Nanobody variants against proteasome assembly chaperone 4

The target is proteasome assembly chaperone 4 from Galerucinae, possibly a single domain of it: MTKTSGEQHIEYVPSKLLTNIFQLDVLERKITCQVIKMKDSVIIYVNENDTPEFNNLALAMKDRYSSEPISTVLVGDFNEDFSKNTTSKLCKKLNKVVFLSCNVSQDRLLMPLLEKQIYEKIKSSPDMF

The starting nanobody, numbered sequentially along its chain: QVQLVESGGGSVQAGGSLRLSCAASGQTSSTLLYGWFRQAPGKEREGVAALLVVVGQTYYADSVKGRFTVSLDNAKNTVYLQMNSLKPEDTALYYCAAVLKLGGGGGYPGAEMYWGQGTQVTVSA

Predicted structure:
């Protein structure tokens, strides 16, 4: 066995995290959302395929000088305006630090409807977030 | 609050490897994410790799996927970036960053992003 290179290294995770999964039907496309809920932060994965991709990550957090959150793309080329705007809105609505990993084909008609359905899910099932 | 100190930069020929280290000190237990960013002259800073600490999930930019690996030694509070198959376009100043959950001090729930000073990586043809 070679001991080269490049392996992911995770030392210890002391507790199990609450994970909630739901499916959305948007323009007849099936989109899976996975939410990892923590006290003051949340990780939201949005994927269209059964094989998750981890190419995009955005962050939003409260700004100490404004009521509007600060948002930024940490990794990836996903539509920057959508990623930052959606992550910022989620941060404000949930009052939490939000990490959003959105891996859905960018479609002008799809993305606003997807965002709306995520908001409706927060409204109907807030305990999942 | 946390302080981040990068090391391991240098010059290497294309196809070579380097390992960057980022030693974190201070309130490291509040860290939600460690990330590596780079900035080439005349270009905007871009994220190349990140690790979400609680879940251990890693993220990579398409330009480095399969060549770069981010990892964390939690006992040493040190995050690494292993860079293999280096190309001249990887030449940049590489920064370590951390996102910390804020709480307790001001009673304000939020986060803050901290940056290291950067370490230069130069890849010659």

All structures here are computed rather than measured, and each change in binding reflects how a prediction model scores that variant's interface.

Q: What does L32W do in the binder's CDR1?

A: Predicted binding is improved. Leucine touches only target F99, whereas tryptophan also reaches D40, S41 and V97. The broad ring probably covers more of this partly hydrophobic patch, outweighing some lost contacts at binder Y59 and A111. This variant becomes the parent sequence, the best so far, on which the next mutations are made.

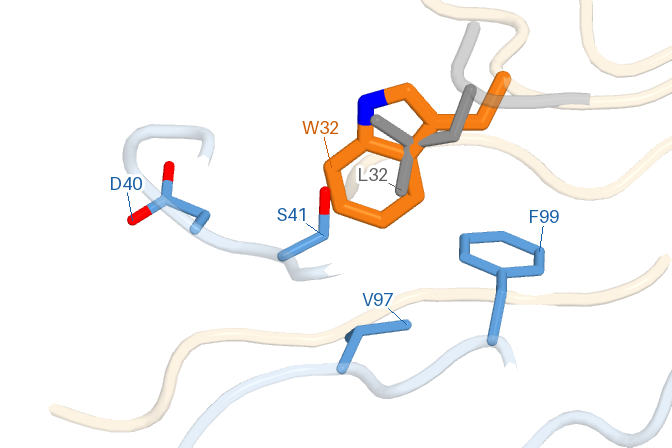
L32W, with the old side chain in gray, the new one in orange and target D40, S41, V97 and F99 in blue. These views use one predicted model apiece and draw its polar contacts as dashes; the text follows the consensus of the predictions, so the two can differ.

Q: How does P109H + G110L fare in CDR3?

A: It is inferior by the score. Histidine trades proline's contact with target N95 for K96 and adds a hydrogen bond to D40. Leucine meets target K62 and R64, where glycine only grazed V97. Despite these gains, replacing proline and glycine may disturb the loop's shape, though neither mutation can be blamed individually.

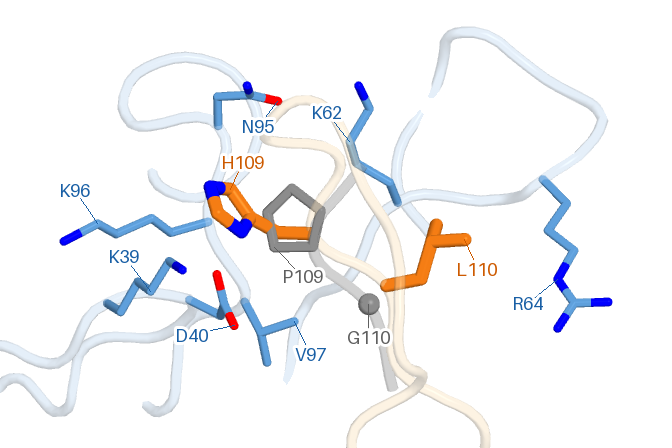
P109H + G110L beside target D40, K62, R64, N95, K96 and V97.

Q: What happens with Y59D + Y108R?

A: The modelled interaction gets much weaker, and no reliable pose emerges. In the parent sequence, CDR2's Y59 rests against target Y45, F54, L57 and V75, and CDR3's Y108 against K62. Aspartate would bring charge into a hydrophobic patch, and arginine would face another positive residue. Either could be costly.

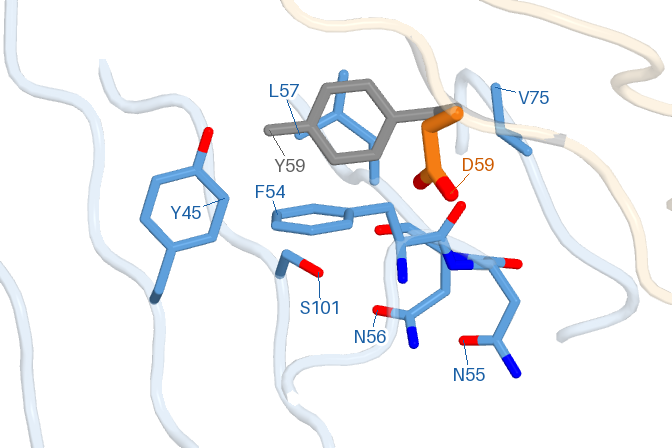
Y59D laid onto the parent's pose, near target Y45, F54, L57 and V75.

Q: What about Q57L + A111F?

A: Predicted binding is sharply reduced, and the binder cannot be placed with confidence. Q57 in CDR2 normally lies against target F54, and A111 in CDR3 against V97. Both replacements are more hydrophobic, but this variant cannot show which is responsible.

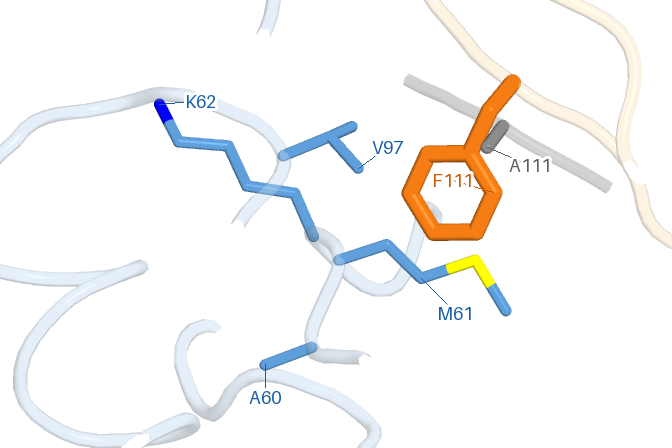
A111F laid onto the parent's pose, near target A60, M61, K62 and V97.

Q: What is the effect of L52F in CDR2?

A: The variant is far inferior by the score. Phenylalanine touches the same target residues as leucine, I43, L57 and F99, but binder W32, V54 and V55 lose contact with target D40, M38 and I43, respectively. The larger ring may prop its neighbors away from the surface.

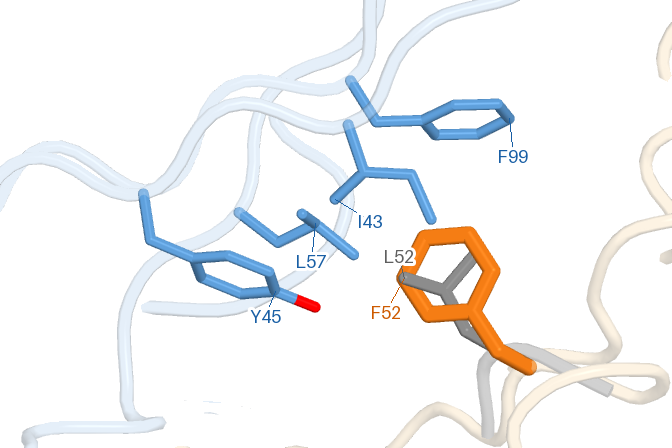
L52F among target I43, Y45, L57 and F99.

Q: How does V54I, also in CDR2, compare?

A: Predicted binding is essentially unchanged. Both side chains rest on target M38, so the extra carbon finds no new partner, while binder W32 and L52 each lose a contact. The parent sequence keeps valine.

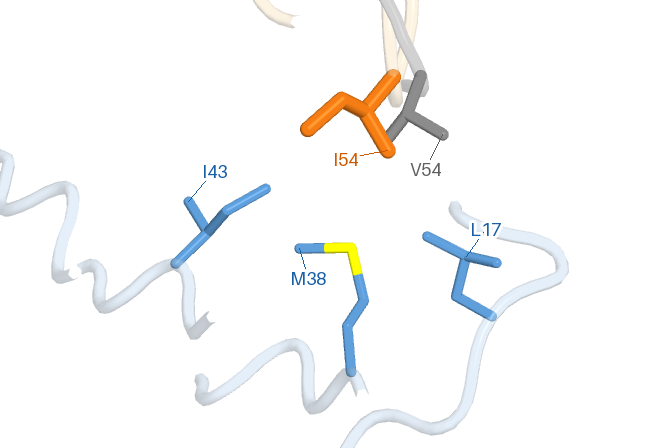
V54I near target L17, M38 and I43.

Q: What comes of V55I + Y59D in CDR2?

A: The modelled interaction weakens greatly, leaving no trustworthy pose. Binder V55 ordinarily sits on target I36 and I43, and isoleucine preserves its hydrophobic character. Y59D, which removes a ring and adds charge, is the likelier cause because both variants containing it fare badly, but it is not tested alone.

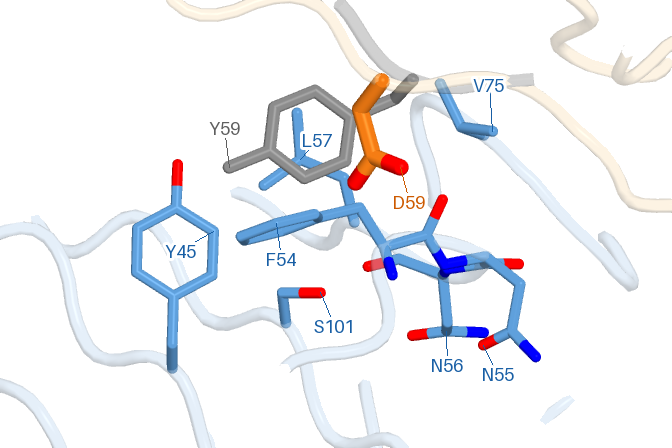
Y59D with target Y45, F54, L57 and V75.

Q: What does V99A do in CDR3?

A: Predicted binding drops steeply, and the pose becomes uncertain. The binder's valine leans on target L59. Alanine lacks two of its methyl groups, which may leave a gap there or deprive the loop of support.

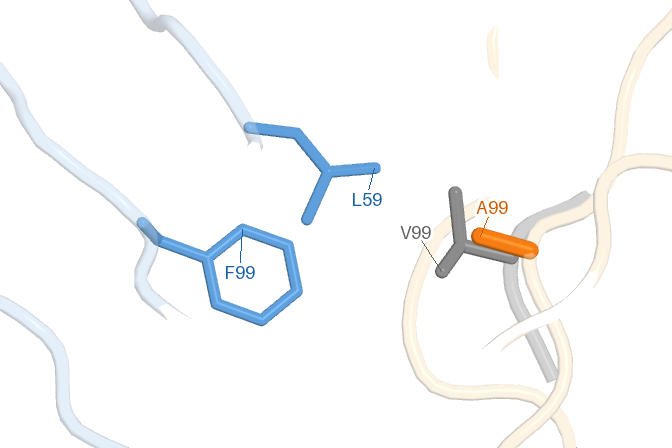
V99A near target L59 and F99.

Q: How does Y59F perform in CDR2?

A: It is superior by the score and becomes the parent sequence. The ring keeps its contacts with target Y45, F54, L57 and V75, although binder L52 and P109 each lose one. The contacts do not explain the gain, but this largely nonpolar site may suit a ring without a hydroxyl, which is costly to strip of water.

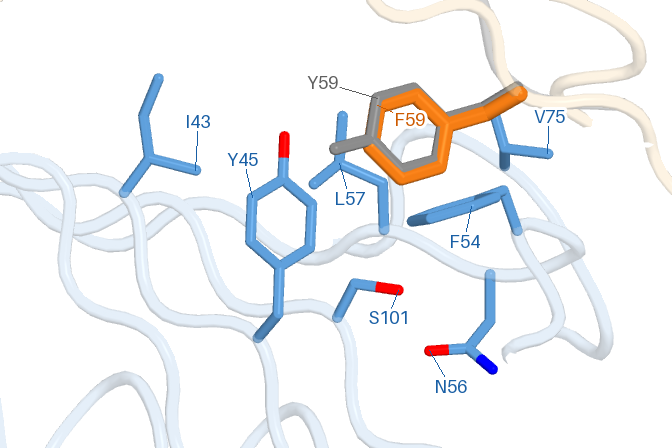
Y59F with target Y45, F54, L57 and V75.

Q: What does A111F do on its own?

A: The score is about level, so alanine stays. Alanine touches target M61 and V97, while phenylalanine touches L59, A60 and M61. Losses elsewhere, including binder L33 against target F99, may offset the added surface. This points to Q57L, or the combination, as the trouble in the earlier pair, although the parent sequence has since changed.

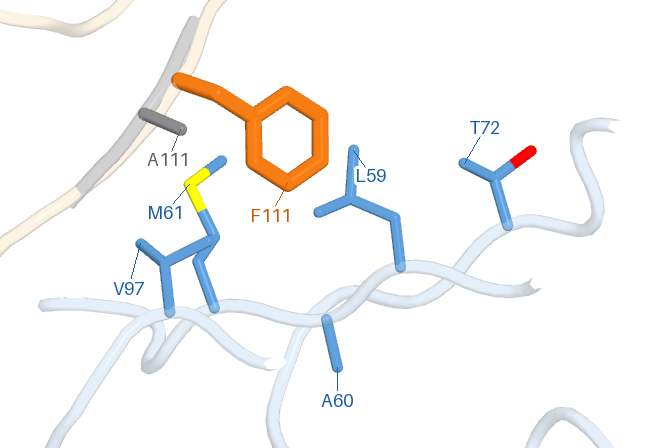
A111F near target L59, A60, M61 and V97.

Q: What follows from M113D in CDR3?

A: The modelled interaction gets far weaker. Methionine lies against target L74, but with aspartate the binder shifts, and the new side chain only brushes target S15, K16 and L17. Binder W32, L33 and V54 lose contacts too. A short, charged group is probably a poor partner for that leucine.

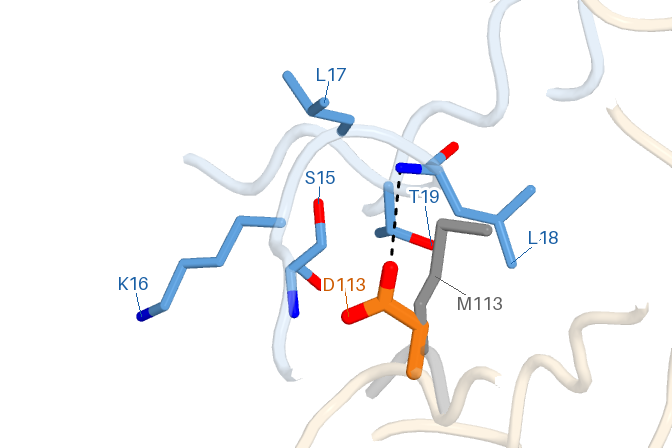
M113D with the old binder laid onto the new pose, near target S15, K16 and L17.

Q: How does V53K + Y108H turn out?

A: Predicted binding is improved, and both mutations enter the parent sequence. Position 53 in CDR2 has no consistent target contact before or after. In CDR3, tyrosine touches target K62 and R64 and hydrogen-bonds to their backbone, whereas histidine touches and hydrogen-bonds to N95. That polar pairing may help, but lysine could act indirectly, so the credit cannot be divided. Binder F59 also loses contact with target Y45.

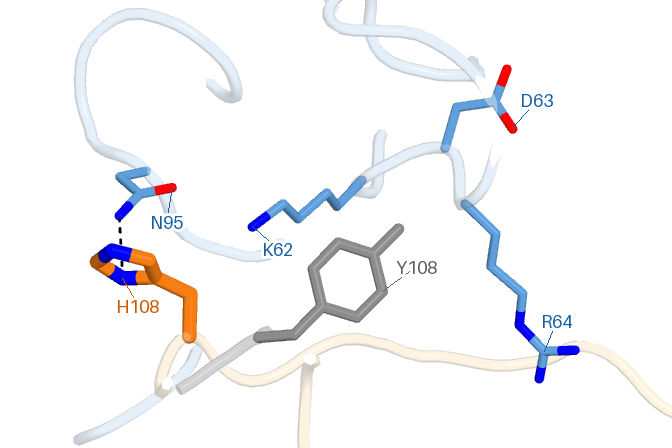
Y108H near target K62, D63, R64 and N95.

Q: What does the reversion F59Y do now?

A: It is inferior by the score. Tyrosine retains target F54, L57 and V75 and adds a hydrogen bond to Y45, while binder W32 loses target D40. The bond may not repay the cost of burying a hydroxyl. Phenylalanine is thus favored in both backgrounds.

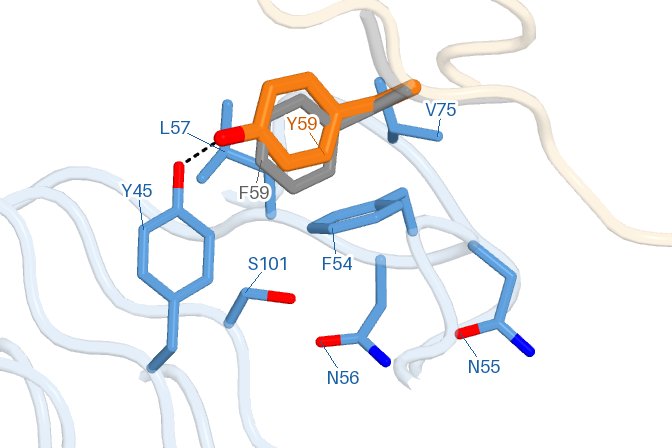
F59Y with target Y45, F54, L57 and V75.

Q: What is the result of A50Y in CDR2?

A: Predicted binding is greatly reduced, with no dependable pose. Alanine only just reaches target V75. That light contact need not mean spare room, and tyrosine probably crowds the interface or the binder's own side chains.

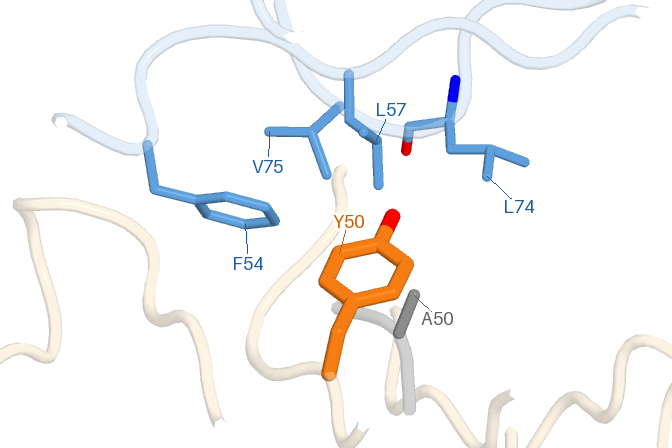
A50Y near target F54, L57, L74 and V75.

Q: How does L52S affect the interface?

A: The modelled interaction becomes much weaker, and its geometry is unresolved. Binder L52 nestles against target I43 and F99, a hydrophobic contact that small, polar serine is unlikely to replace. Together with L52F, this suggests that both size and chemistry matter here.

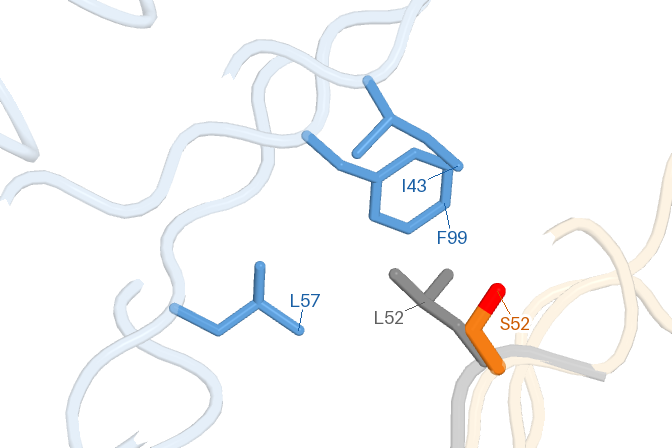
L52S laid onto the parent's pose, near target I43, L57 and F99.

The best design overall carries L32W + V53K + Y59F + Y108H. It is far superior to the start by the score, and its predicted interface is confident.

Its sequence is: QVQLVESGGGSVQAGGSLRLSCAASGQTSSTWLYGWFRQAPGKEREGVAALLKVVGQTFYADSVKGRFTVSLDNAKNTVYLQMNSLKPEDTALYYCAAVLKLGGGGGHPGAEMYWGQGTQVTVSA

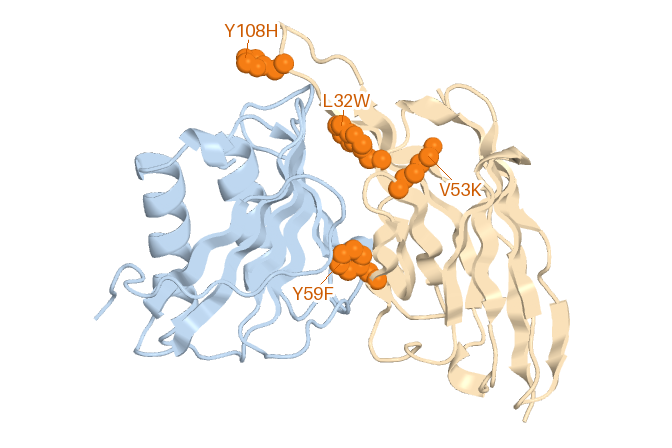
The final complex, with the target in pale blue, the binder in pale orange and side chains that differ from the start as orange spheres.

The predictions favor a binder that covers the target's hydrophobic strands with closely fitted side chains. They favor tryptophan at binder position 32 over target V97 and F99, leucine at 52 against I43 and F99, and phenylalanine at 59 against F54, L57 and V75. Binder V99 on target L59 and M113 on target L74 also appear essential to the modelled fit. Among the polar contacts, binder H108 pairs with target N95, though its support comes only alongside K53.

The predictions argue against shrinking binder L52 or V99, placing aromatic rings at 50 or 52, and putting aspartate at 113 or, probably, 59. Extra bulk at 54 or 111 brings no predicted gain, and an added hydrogen bond does not by itself make a variant score better.